# A minibinder against a bacterial transcriptional activator domain-containing protein

The surface we are concerned with was a patchwork of helices and loops, running from the middle of the target chain out to its tail, with a few residues from nearer the beginning. It presented aromatic rings, leucines and prolines among charged and polar groups. It belonged to a bacterial transcriptional activator domain-containing protein from an Acidobacteriota bacterium, and our sequence may represent just one domain.

The target sequence: MNLHFRLGRALLLESHAAEVLAEARKEFEAELKLNPQDAVAEYEIGQILLTENKPADAGPHLERAVARSPDFPEALISLAKMRADSRKYADAIRMLEHAVELQPLNESAHYNLMLAYRNAGRGDDALREKAAIDKLQRPPQGEFTEFLKKLGEKAPSQ

The starting minibinder, 91 residues long: SPEDRLAAELREELWRIFLRWLQQIIQHPIRAREHFRLLRRNLRAVRAVVKNSKRFSPRTKQAFFDLIDELFDIIEREEPRVLRRARRLLQ

This is the structural model for those sequences.
Amino acid sequence: MNLHFRLGRALLLESHAAEVLAEARKEFEAELKLNPQDAVAEYEIGQILLTENKPADAGPHLERAVARSPDFPEALISLAKMRADSRKYADAIRMLEHAVELQPLNESAHYNLMLAYRNAGRGDDALREKAAIDKLQRPPQGEFTEFLKKLGEKAPSQ
Amino acid sequence: SPEDRLAAELREELWRIFLRWLQQIIQHPIRAREHFRLLRRNLRAVRAVVKNSKRFSPRTKQAFFDLIDELFDIIEREEPRVLRRARRLLQ
């Protein structure tokens, strides 16, 4: 039973105040002492450090998370974003393509892949990702169109 | 009256369409800002059609306007919450 992991997650759900983030990070660090190969604990520490605006400290944690669990979409996305921020677009694209393969409905993976493609000068690939995002985020647009037609019609008695 | 029944049915339909849109935006928040803009545009179109309608009495039009105002109030309350969630997902 990974009690420290559960406590860290509960703290993050409650608040992102600086004191709570520090307490959550301590719980995940304690989990790593008990289970040094816990990729999810590494990922959570990395995410807390990013929330604290400490990307240089977050990087090694995210790298370990992906190394220990290569099929971990959330870690792949976070690490890829850091690689794109460093203009390493080819690396970012590979990680994000893998994240999309693992979770085809993940909006964040598609969005970040679209950005990485665009920044790498791969405009056609970026357009394909934009279309995928539009499909995933499509509200029921036709319903308003049909409703407006009904609303503007004369009485149905013909 | 047949007009009153039709208008009530149309208001119920508008409410259901709005809830489905809002639910989709909440569940898929990355492009929420654009989708809230589209939702507002659609509600303004509904208001315009009702305003210019020759088929509804002033009392019936007011009932539509009251509902539309309520829907805008819901958007004002929900949009900041959804946009905060979207920003966290992109972090």

Nothing was measured: the structures were predicted, and every effect came from comparing computed scores for their interfaces. In each round, a script made replacements in the parent sequence, meaning the best binder up to that point. At the outset, the binder could not be placed on the target with confidence.

## The end of the first helix and the loop beyond

Round 1 tried I30T, and predicted binding was essentially unchanged. This put a small polar side chain in place of a hydrophobic one in the binder's loop. Neither version docked reliably, so we had no contacts to interpret, and the starting design remained the parent sequence.

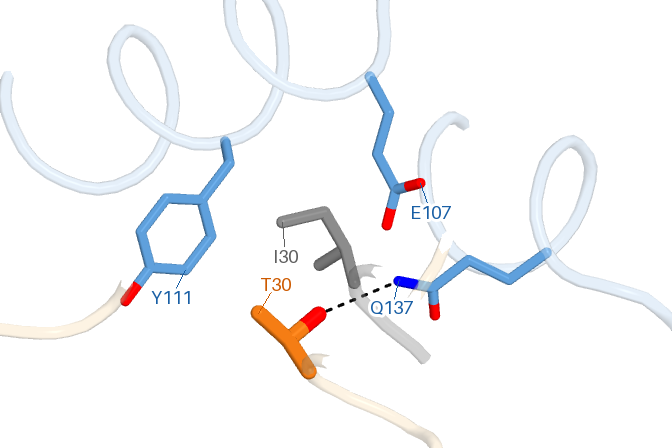
I30T near target E107, Y111 and Q137, with the old side chain in gray, the new one in orange and target residues in blue. Dashes in these pictures mark polar contacts in a single prediction; the text counts only contacts that most of the models share.

Round 2 combined Q24H and H28F, and the result was expected to be a stronger binder. Now there was a credible complex. H24, in the binder's first helix, hydrogen-bonded to the target backbone at L136, Q137 and R138, and lay along the stretch from Q137 to P140. In the binder's loop, F28 rested against target E107 and L136. A polar ring suits exposed backbone, and a phenyl ring suits a leucine, so either could have helped. Both were carried forward.

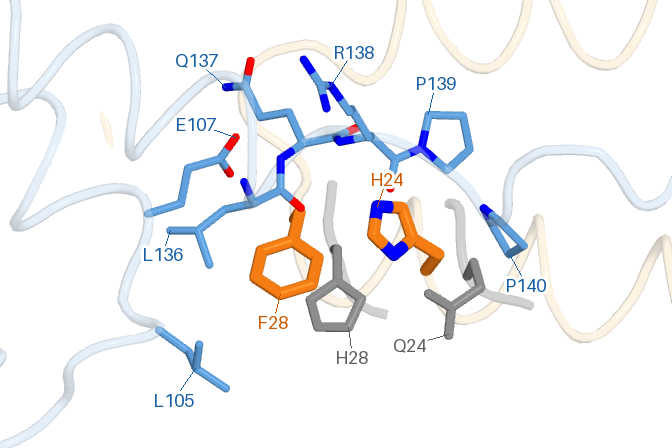
Q24H and H28F with target L105, E107 and the stretch from L136 to P140.

In round 3, I30L was expected to enhance affinity, and it joined the parent sequence. Isoleucine and leucine both touched target E107 and Y111, and both formed a backbone hydrogen bond to E107. The contacts alone did not explain the gain, though leucine, which branches farther from the backbone, may have fitted the tyrosine more comfortably.

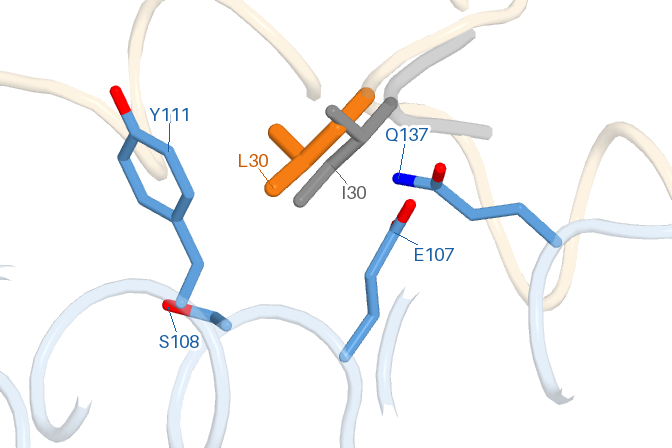
I30L beside target E107, S108, Y111 and Q137.

## The faces of the first and third helices

With I17R and L90R together in round 4, predicted binding was far weaker, and the pair was dropped. In the binder's first helix, I17 had packed against target E143, F144 and F147. Arginine kept those neighbors and added a salt bridge and a hydrogen bond to E143, the latter to its backbone, but it also brought positive charge near target K150. In the third helix, R90 only grazed target Y111, where leucine had packed. Repulsion or poorer packing might have contributed; this round could not separate them.

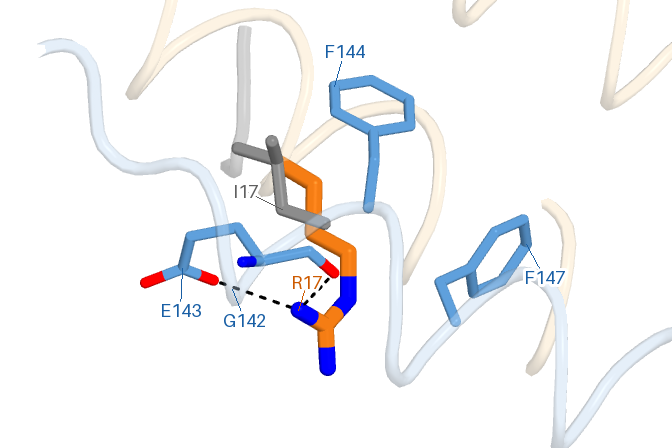
I17R beside target G142, E143, F144 and F147.

Round 5 brought F28W and E78I, which were predicted to be severely damaging. The binder lost its reliable placement, and neither was kept. F28 had sat against target E107 and L136, where tryptophan may have been too bulky. E78, in the binder's third helix, had no lasting target contact, but replacing it could have disturbed the binder itself.

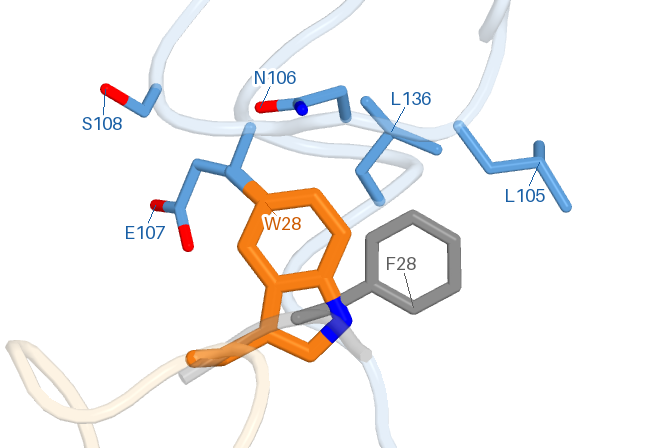
F28W with target L105, N106, E107, S108 and L136.

L10F and R85Y, in round 6, were predicted to be tolerated, without displacing the parent sequence. In the binder's first helix, phenylalanine kept leucine's contacts with target F147 and K150 and reached L151 as well. Position 85, in the third helix, made no steady contact either way. Elsewhere, binder R31 gained a hydrogen bond to target Q137 while binder R88 lost one to target H16. A wider reach brought no net benefit.

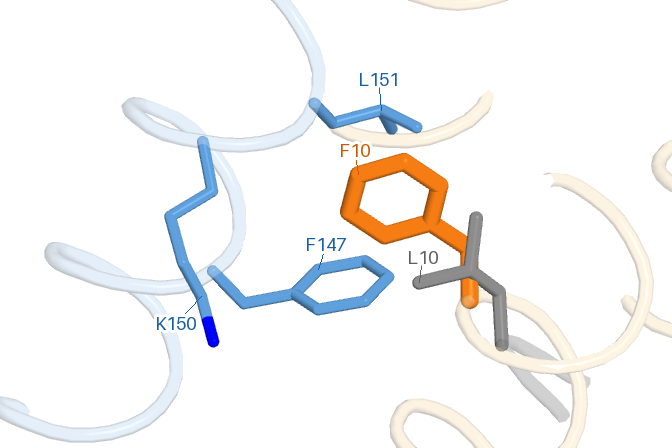
L10F next to target F147, K150 and L151.

The round 7 design, carrying W21M and L89I, was superior by the score and became the parent sequence. In the binder's first helix, tryptophan had covered target P139, P140 and F144; methionine retained P140 and F144. In the third helix, isoleucine preserved leucine's packing on target S108 and its backbone hydrogen bond to K81. Binder F28 also reached target Q137, although several other contacts disappeared. Perhaps the flexible methionine let the surfaces settle together, but the credit belonged to the pair.

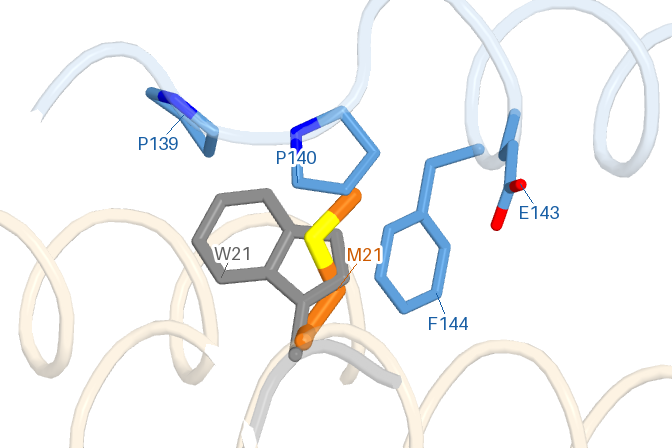
W21M with target P139, P140, E143 and F144.

Round 8 applied I17R and L90R to this parent sequence, and predicted binding hardly moved, so they were left out. Binder R17 again paired with target E143 and sat near K150, and it lost isoleucine's contact with F144. This time, binder R90 stayed packed against target Y111. That may explain the milder outcome, and it suggested that the cost of a replacement depended on the sequence around it.

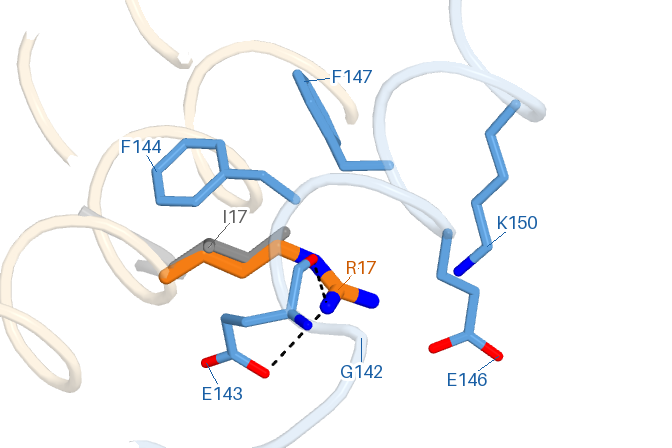
I17R among target G142, E143, F144, E146, F147 and K150.

## Charged side chains and their hydrophobic neighbors

R20K and V49I, in round 9, were expected to leave affinity about where it was, and were not adopted. Lysine preserved the salt bridge from the binder's first helix to target E143 and packed against that residue too. In the second helix, isoleucine extended valine's contact with target L151 to L148. Meanwhile, binder V46 lost L148, and binder L39 and L43 lost target F144, so the packing seemed to have been redistributed.

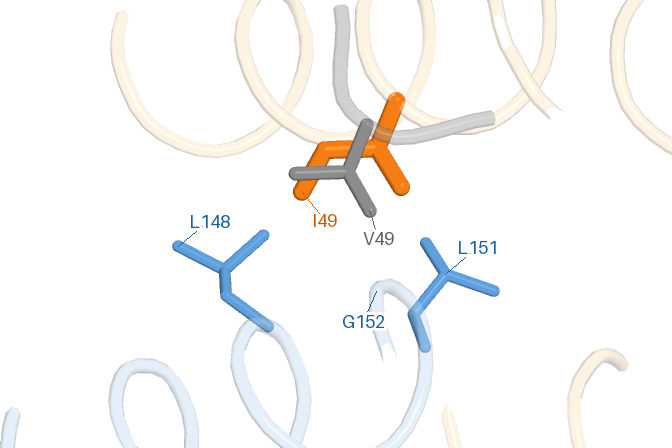
V49I near target L148, L151 and G152.

Round 10 paired E13R with R88Q, and the design was roughly level by the score, leaving the parent sequence in place. Reversing the charge in the binder's first helix removed the salt bridge and packing with target K150, but contact with F147 survived. In the third helix, R88 had only brushed target H16 and K81, whereas Q88 hydrogen-bonded to K81 through its backbone. Either the salt bridge mattered little or other changes offset its loss.

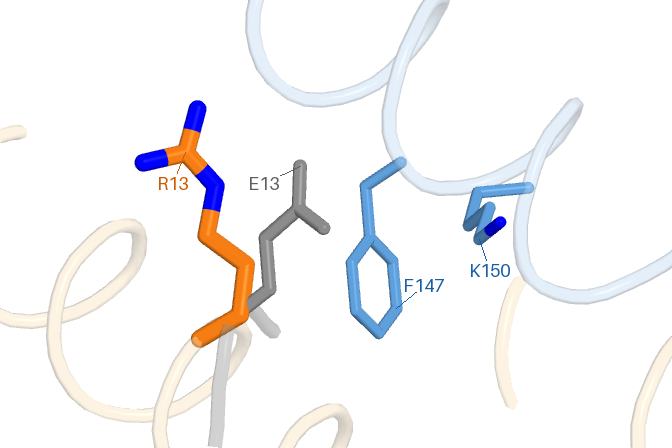
E13R facing target F147 and K150.

In round 11, R31Y and I89A gave what was expected to be a much weaker binder, and both were discarded. No dependable complex remained. In the binder's loop, R31 had lain against target Q137, while I89 had packed on target S108 and made a backbone hydrogen bond to K81. Alanine could in principle keep that bond but would offer less packing, and a rigid tyrosine might fit poorly where a flexible arginine had been. Either could have been responsible.

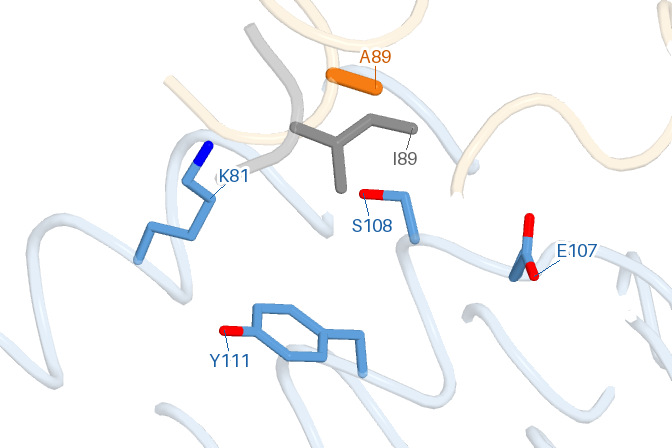
I89A with target K81, E107, S108 and Y111.

R20K on its own was predicted to be tolerated in round 12, with no advantage to carry forward. Binder K20 maintained the salt bridge to target E143 and added packing against it and P140. Apparently, either positive side chain could serve this glutamate.

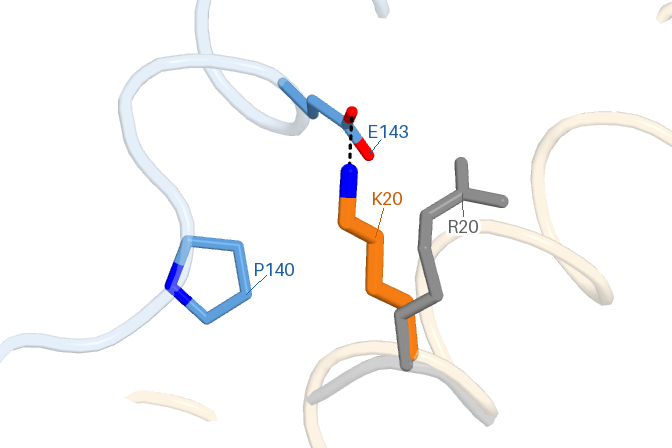
R20K alongside target P140 and E143.

## Around the target's phenylalanines and the adjoining loop

Round 13 tested I17R alone, and predicted binding stayed about the same, as did the parent sequence. Arginine retained isoleucine's packing on target E143, F144 and F147, and again formed the salt bridge and the hydrogen bond to the E143 backbone. Its closeness to target K150 may have cancelled that attraction. In this background, the arginine was not harmful by itself.

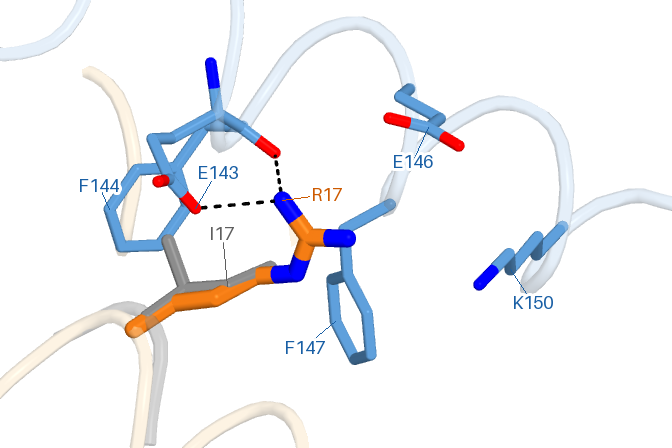
I17R with target E143, F144, E146, F147 and K150.

I17P, in round 14, was predicted to be advantageous and entered the parent sequence. Proline kept contact with target E143 and F144 but gave up F147. Binder R16 gained a salt bridge to E143, binder M21 shifted from target P140 to Q141, and binder H35 met target P139. Proline lacks a backbone amide hydrogen and usually disrupts helices. Here its compact ring, or a small bend, may have let the first helix sit better, although the contacts did not establish that.

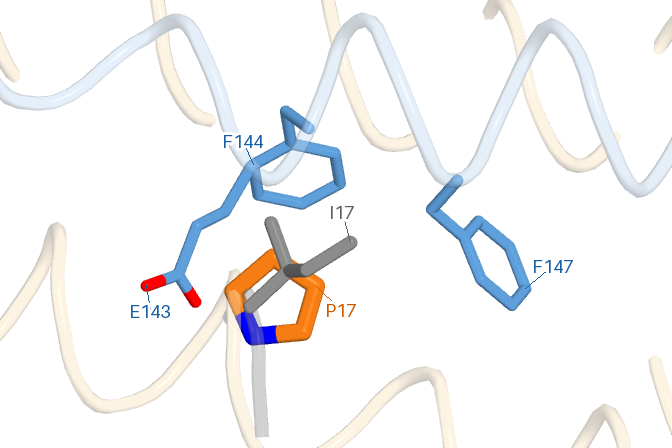
I17P against target E143, F144 and F147.

Round 15 made V46A and V49I in the binder's second helix; they were expected to have little effect on affinity and were not retained. Valine 46 had packed on target F147, L148 and L151, whereas alanine only skimmed the two leucines. Binder I49 added L148 to its contact with L151, so the larger side chain may have compensated for the smaller one.

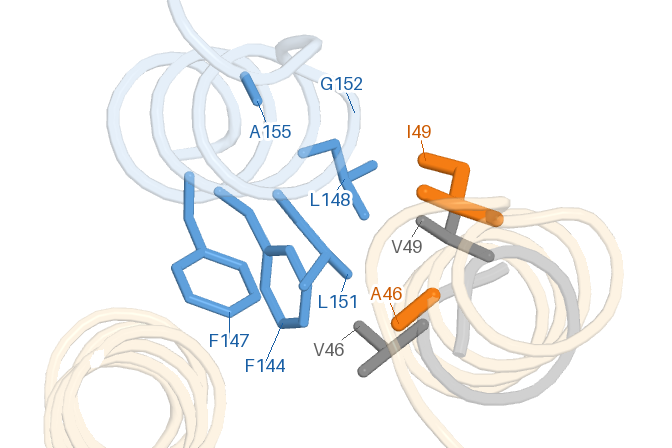
V49I and V46A with target F144, F147, L148, L151, G152 and A155.

R31K, in round 16, was predicted to be neutral and was not taken up. In the binder's loop, lysine leaned on target Q137 just as arginine had, suggesting that either long, flexible, positive side chain would do.

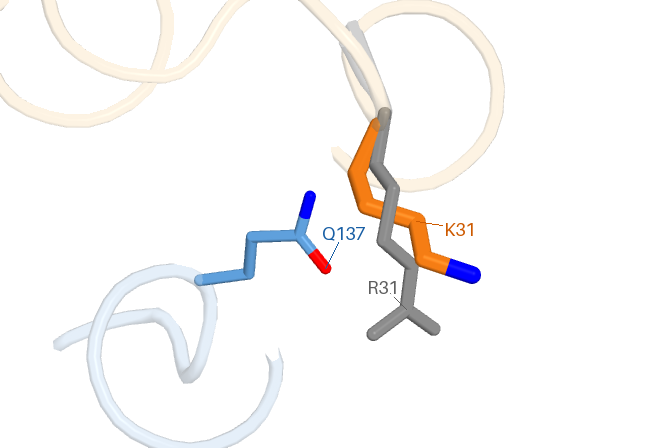
R31K next to target Q137.

## The interface as a whole

The best design overall came from round 14 and carried I17P, W21M, Q24H, H28F, I30L and L89I. It had a confidently modelled interface and was expected to be a far stronger binder than the starting design.

Its sequence: SPEDRLAAELREELWRPFLRMLQHIIQFPLRAREHFRLLRRNLRAVRAVVKNSKRFSPRTKQAFFDLIDELFDIIEREEPRVLRRARRILQ

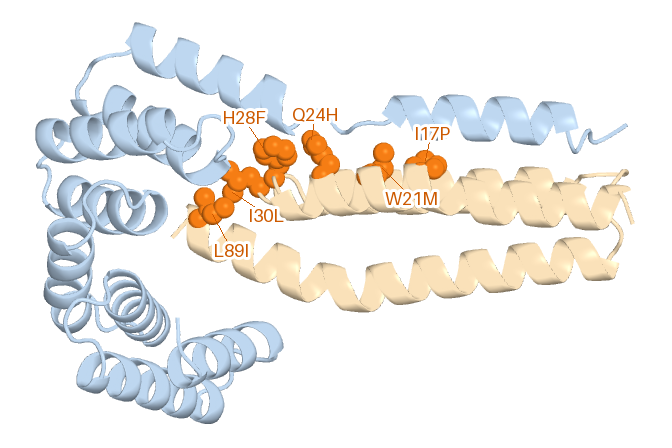
The whole final complex, with the target in pale blue, the binder in pale orange and side chains that differ from the start as orange spheres.

So what did the predictions favor against this target? They favored hydrophobic cover for target F144, F147, L148 and L151, supplied by binder L14, F18, M21, L39, V46, V49 and V50. At binder position 17, compact proline outdid both isoleucine and arginine. Along the target's L136 to P140 stretch, the preferred design offered histidines at 24 and 35 to hydrogen-bond with the backbone. Around target E107, S108 and Y111, it offered phenylalanine at 28, leucine at 30 and 90, and isoleucine at 89. Of the adopted replacements, only I17P and I30L were tested alone.

Positive binder side chains at 16 and 20 complemented target E143, and lysine served as well as arginine at 20 and 31. Extra salt bridges or bulk, however, were not enough to strengthen predicted binding. The combinations to avoid were F28W with E78I, R31Y with I89A, and, before W21M and L89I were present, I17R with L90R. Each altered a residue touching the target's E107 to Y111 patch, so the predictions favored preserving a close hydrophobic fit there.